Researcher: The target is a DUF4279 domain-containing protein: MTAAIGGFRTNRTFIGDEVNDVFWVESRHTPAMLTLCITGFDVDPTLVTKTIGFEPTSIGRIGEPSPSGRPRTFNGWWHEAEGQRLAGGKQHNDALVRILDNLKGREDRFAELRRSIRPKRVTVYGGLYVPSNQQCGVWLEPDQMKLLAACGVGWGLDLFTAD

The starting minibinder is: MRRRRRRSRLRLFIEIEDDGIYIRILSRDRRPRRITIFIEFRDDGIDIEIYNRDRPIEIYIDPDDKARIRIEYDPEEEEIIVYRRRRRR

This is the structural model for those sequences.
Amino acid sequence: MTAAIGGFRTNRTFIGDEVNDVFWVESRHTPAMLTLCITGFDVDPTLVTKTIGFEPTSIGRIGEPSPSGRPRTFNGWWHEAEGQRLAGGKQHNDALVRILDNLKGREDRFAELRRSIRPKRVTVYGGLYVPSNQQCGVWLEPDQMKLLAACGVGWGLDLFTAD
Amino acid sequence: MRRRRRRSRLRLFIEIEDDGIYIRILSRDRRPRRITIFIEFRDDGIDIEIYNRDRPIEIYIDPDDKARIRIEYDPEEEEIIVYRRRRRR
């Protein structure tokens, strides 16, 4: 695998087994809406709610059946954006604004989350469907990037192509 | 023999600009594909992970590099090209 910077290529090393993290696999089963996903922690998910100060739309506990019926292998806390399902860039960006509104003013709370609960992943995550022969785009504005960074929240996208 | 100037099936673009970060995808591929991107924003830079198959591609953008950056990814060739563009003030 080759990456190039400044018009030249550089090699990057493989990240190893973390690519197929089980937390990622279970998250992939729920990407109908843009979702704040907090996963891979050892305490009850209700403590995440108390720490960050707003309600999830769903939680998952180790050992309980997932929607697929398999026992969960990690604790999870999810807050799904209200509104339309993701279909294109505008819908994604509208949902992103609503999710990020929950982060505003909670930077210190997210710092506490990282320090005390230590989830393996904290990401705003969703799917985007890209029809054949079309170009689709999504974006982050500078203030949104700053807010995500201040809260230690990543941005994740599943890009699905179809005929 | 057929000759093409460029691959036209699927291209992914990630652009880091003064006014934001943009992700664009152009698909002419008739087969369903799934490409996953994670971006983490750190004090010491931007970490971009791209998952297409079994192995990730990781790109790290140094925060001292204040240039505008464009990443082009060709999933068929599994090739990434990173351009540094000149800043405008």

Every structure and outcome here is a computed prediction, not a laboratory measurement.

How should the binder variant with I39N and Y51V rank against its parent, the best design so far?

Modeller: Far below it in predicted binding, so the starting design stays. Asn39 keeps the backbone pairing and packing of Ile39 with target Trp155 and adds a hydrogen bond to its backbone. Position 51 trades target Val19 for Trp24, and binder Arg55 loses target Phe14. The new bond may not repay the lost hydrophobic surface, but neither replacement is tested alone.

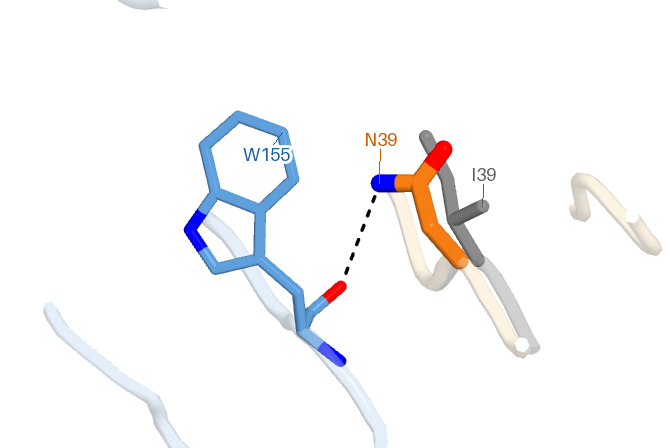
I39N beside target Trp155, with the old side chain gray, the new one orange and the target blue. In every panel, a dashed line is a polar contact in that particular model; only those that persist from model to model count as bonds in the text.

Researcher: Is binding lost with R30Y and R31Y?

Modeller: It is predicted to decline, so both are dropped. The two loop arginines graze target Asp163. Tyr30 instead brushes target Ser132 and Thr161, Tyr31 makes a backbone hydrogen bond to Thr161, and binder Arg55 leaves target Phe14. Removing positive charge near an aspartate may be the cost.

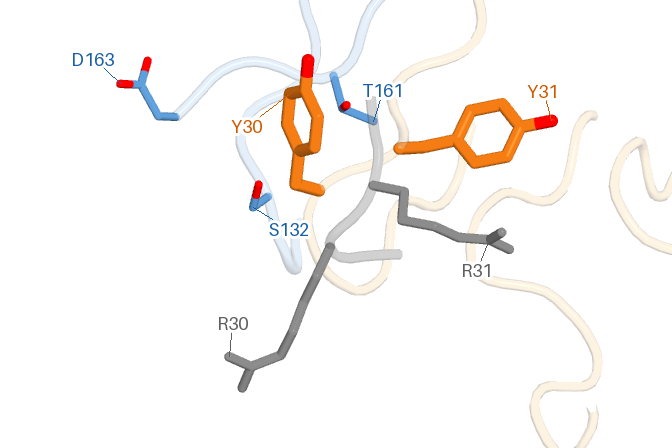
R30Y and R31Y with target Ser132, Thr161 and Asp163.

Researcher: Is binding lower or higher after F38L?

Modeller: Neither; the prediction is essentially the same, and Phe38 stays. Its ring lies against target Trp24, Arg121, Thr123, Tyr125 and Gly156, while leucine keeps only Arg121 and Thr123. The ring's wider reach appears dispensable here.

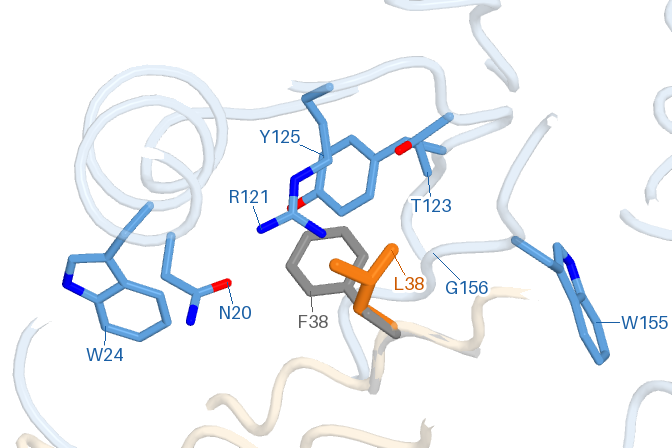
F38L with target Trp24, Arg121, Thr123, Tyr125 and Gly156.

Researcher: What is the expected outcome of S27N?

Modeller: Binding is likely improved, and this variant becomes the parent. Like serine, Asn27 pairs its backbone with target Asn133 and Gln134 and rests against Thr161. It adds hydrogen bonds to the backbone of target Val130 and Pro131, suggesting that the longer amide reaches polar groups the hydroxyl cannot.

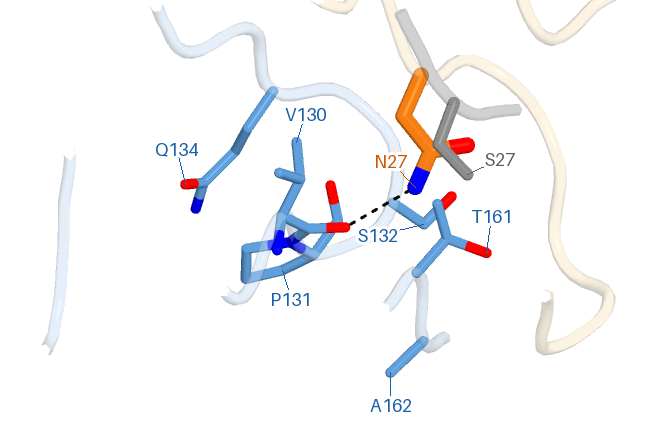
S27N with target Val130, Pro131, Gln134 and Thr161.

Researcher: What verdict would you give R34A with F38M?

Modeller: Unfavourable; predicted binding falls sharply, and the parent stands. Ala34 still touches target Phe160 but loses the arginine's salt bridge to Asp158. Position 38 moves from target Trp24 and Thr123 to Tyr125. Since leucine is tolerated there, the missing salt bridge is the likelier cause, though methionine may contribute.

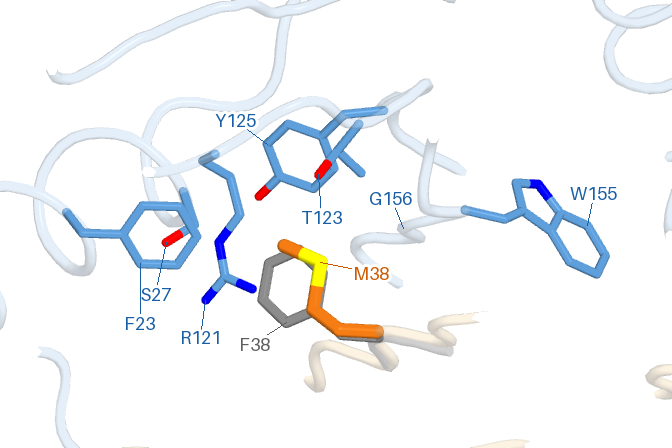
F38M with target Arg121, Thr123 and Tyr125.

Researcher: Where does I35V rank against the parent?

Modeller: Far below it in modelled binding, so Ile35 stays. Valine keeps the backbone pairing with target Leu159 and adds packing there, while binder Ile25 gains target Cys136. Those contacts don't explain the drop. The binder also shifts on the target, so the shorter side chain may disturb the overall fit.

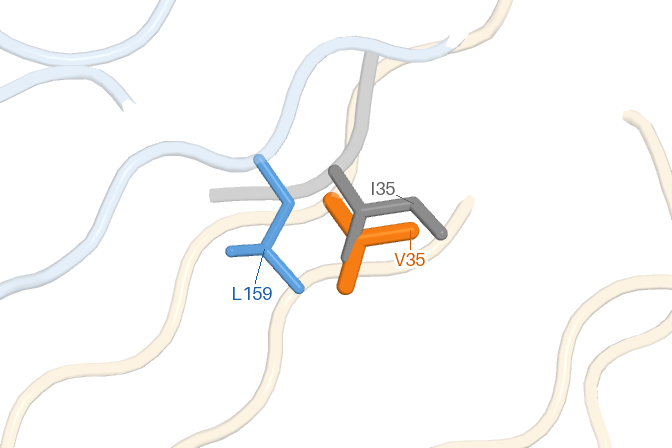
I35V beside target Leu159.

Researcher: Do D29V and I59V cost any binding?

Modeller: Yes, predicted binding declines, and the pair is set aside. Val29 retains the backbone hydrogen bond to target Ser132, and Val59 sits against target Phe8 as isoleucine does. Binder Ile25 gains target Cys136. Nothing in these contacts accounts for the decline.

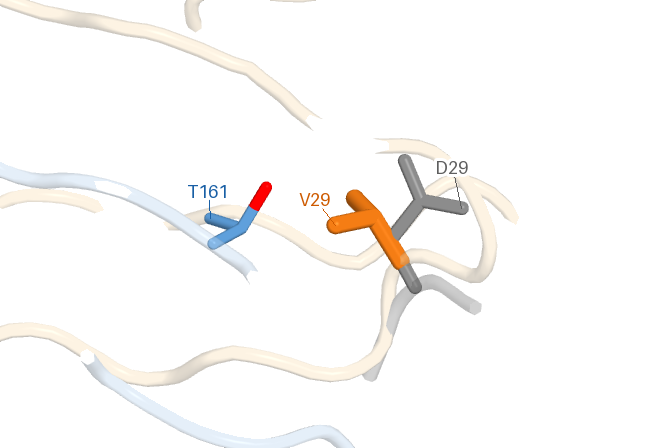
D29V near target Thr161.

Researcher: Is binding lower or higher after D19F and N27R?

Modeller: Lower in the prediction, so neither is kept. Position 19 only skims target Leu140, Glu141 and Pro142 either way. Arg27 keeps the backbone pairing and gains hydrogen bonds to target Ser132 and Thr161 and a salt bridge to Asp163, but loses the bond to Pro131. A compact amide may fit better than a flexible arginine, although the phenylalanine could also be responsible.

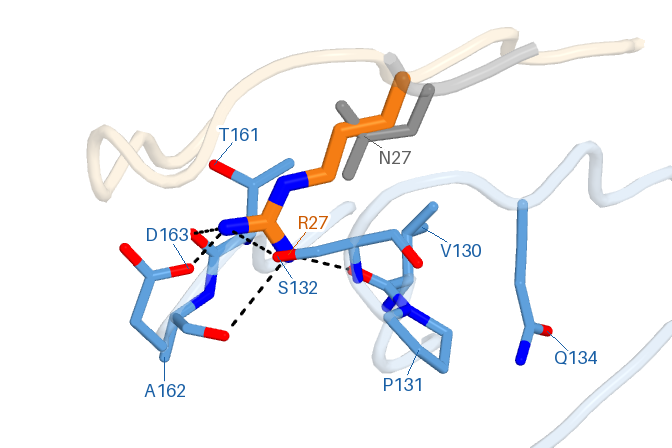
N27R with target Val130, Pro131, Ser132, Thr161 and Asp163.

Researcher: What should we expect from N27S with P56D?

Modeller: Binding is likely impaired, leaving the parent in place. Ser27 gives up the hydrogen bonds to target Val130, Pro131 and Gln134, and Asp56 loses proline's faint contact with target Phe14. Binder Arg24 and Ile59 pick up target Gln135 and Thr10 respectively, while binder Leu10 leaves target Thr161. Undoing S27N plausibly explains the decline, with the share of P56D unknown.

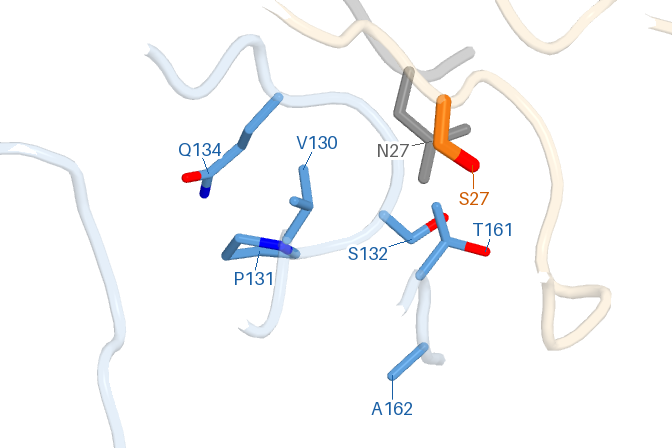
N27S with target Val130, Pro131, Gln134 and Thr161.

Researcher: What is your verdict on I59V with Y60F?

Modeller: Favourable; predicted binding rises, and both enter the parent. Val59 stays against target Phe8. Tyr60 lies against target Arg9, whereas Phe60 just brushes Phe8. Elsewhere, binder Leu12 gains target Leu159 and binder Val82 gains target Phe8, so the benefit may be indirect, through better hydrophobic packing. I59V also appears in the weaker D29V variant, which points toward Y60F without isolating it.

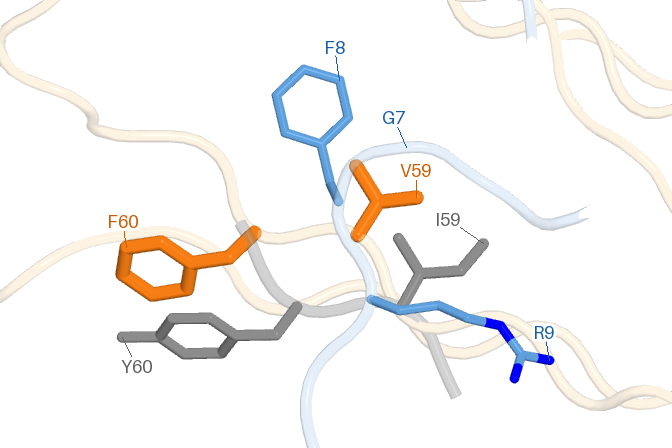
Y60F and I59V with target Gly7, Phe8 and Arg9.

Researcher: How should R33F rank against this parent?

Modeller: Below it in predicted binding, so Arg33 stays. Phenylalanine packs against target Leu159, Phe160 and Thr161 and keeps the backbone pairing with Thr161, but loses a further hydrogen bond to it. The binder shifts, and its Leu10, Asn27 and Arg31 all lose contact with that threonine. The ring seems to gain its packing at their expense.

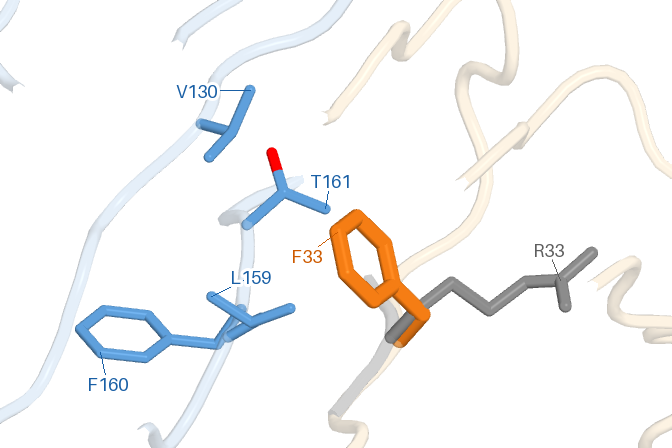
R33F with target Val130, Leu159, Phe160 and Thr161.

Researcher: Is binding lost with V59W and E79W?

Modeller: It declines steeply in the prediction, and both are discarded. Trp59 still meets target Phe8, and position 79 has no lasting target contact before or after. However, binder Leu12, Glu58 and Val82 lose their packing against target Leu159, Arg12 and Phe8 respectively. Tryptophan's bulk at either position may disrupt that arrangement.

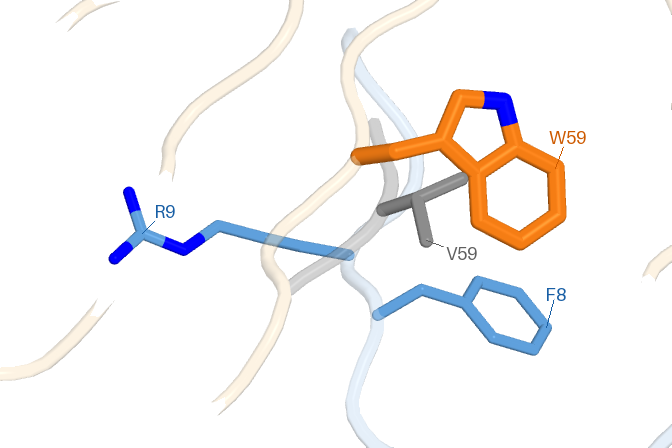
V59W beside target Phe8 and Arg9.

Researcher: Do I23Y and E40N leave binding lower or higher?

Modeller: Lower, as modelled, so the parent is unchanged. Tyr23 keeps the backbone pairing with target Val138 and the packing against Trp155 and Leu157, and now leans on Val138 too. Position 40 stays at the fringe, near target Arg121. Binder Thr36 gains target Trp24, but binder Glu49 loses its salt bridge to target Arg12. A large ring with a hydroxyl may suit this hydrophobic patch poorly, though E40N cannot be excluded.

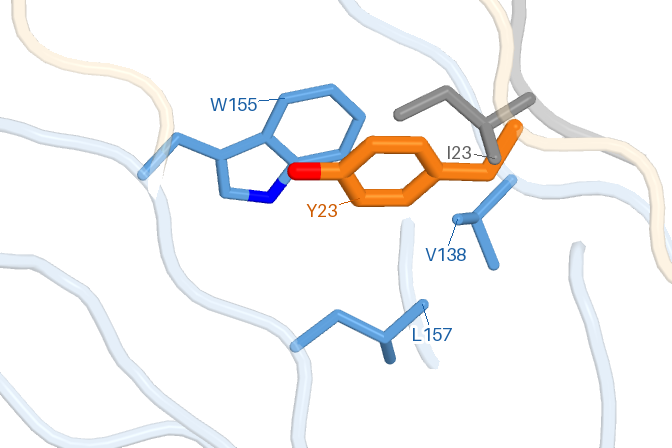
I23Y with target Val138, Trp155 and Leu157.

Researcher: What outcome is expected for R28Y with R55V?

Modeller: Binding is likely much impaired, and neither is carried forward. Tyr28 settles against target Asn133, which the arginine only grazes, while position 55 has no stable target contact either way. Binder Arg34 gains target Trp24, but binder Leu12 and Ile37 lose target Leu159, and the salt bridge from binder Glu49 to target Arg12 disappears. These indirect losses may outweigh the gains, but which replacement causes them is unclear.

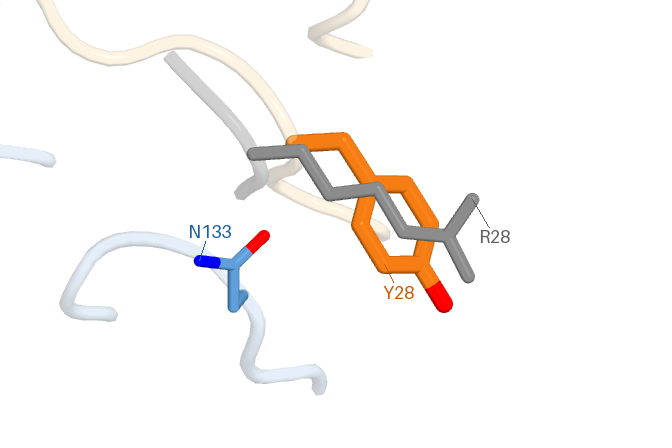
R28Y beside target Asn133.

Researcher: How would you judge I25V with D54G?

Modeller: Neutral; predicted binding is flat, and the parent is retained. Val25 preserves isoleucine's packing against target Val130 and Leu159 and its backbone pairing with Cys136, so the smaller branched side chain apparently suffices. Neither residue at 54 engages the target consistently. Binder Ile37 loses target Leu159 and binder Arg42 approaches the similarly charged target Arg9, with no evident net cost.

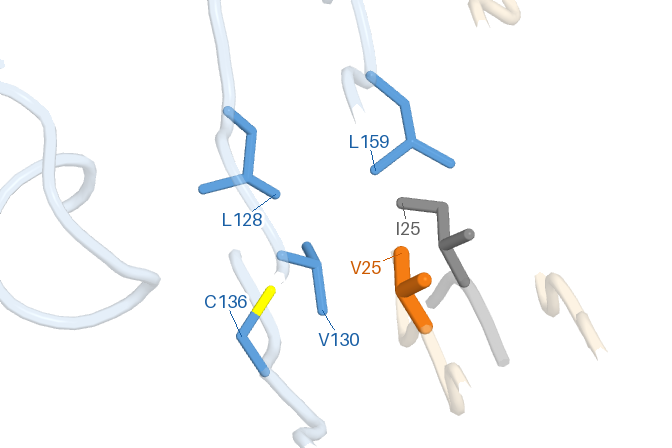
I25V with target Leu128, Val130, Cys136 and Leu159.

Researcher: Which design is best overall?

Modeller: The one carrying S27N, I59V and Y60F. Its predicted binding is far better than the starting design's, and its interface is modelled with confidence.

Its sequence is: MRRRRRRSRLRLFIEIEDDGIYIRILNRDRRPRRITIFIEFRDDGIDIEIYNRDRPIEVFIDPDDKARIRIEYDPEEEEIIVYRRRRRR

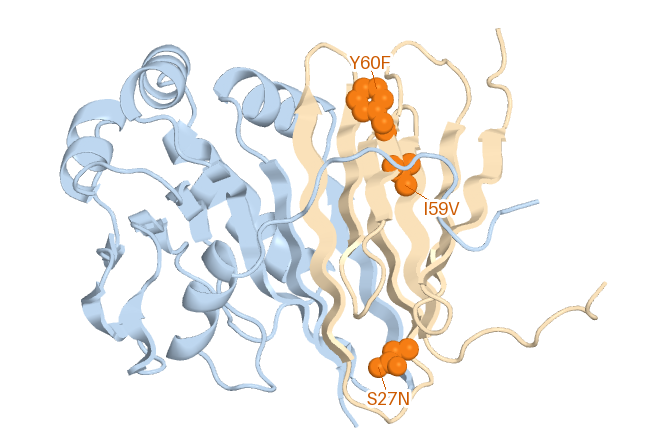
The whole final complex, with the target pale blue, the binder pale orange and the side chains changed by S27N, I59V and Y60F as orange spheres.

Researcher: What does this target want from a binder?

Modeller: The predictions favour two binder strands that pair with the target's backbone. Binder positions 21, 23, 25 and 27 run along target Leu140 to Asn133, and positions 33, 35, 37 and 39 along target Thr161 to Trp155. Hydrophobic side chains accompany that pairing, with isoleucines at 21, 23, 25, 35, 37 and 39, and binder Phe41 against target Leu140, Met145, Leu148 and Ala149.

The clearest preferences are asparagine at 27, isoleucine over valine at 35, and arginine over phenylalanine at 33. Paired replacements suggest keeping binder Arg34 opposite target Asp158, binder Glu49 opposite target Arg12, and binder Val59 with Phe60 near target Phe8. Leucine at 38 and valine at 25 appear tolerated.

The predictions disfavour variants with aromatics replacing the loop arginines at 28, 30 and 31, more polar residues at 23 or 39, or tryptophan at 59, though each comes with a second replacement. Above all, they discourage adding a local contact at the price of shifting the binder or loosening its packing elsewhere.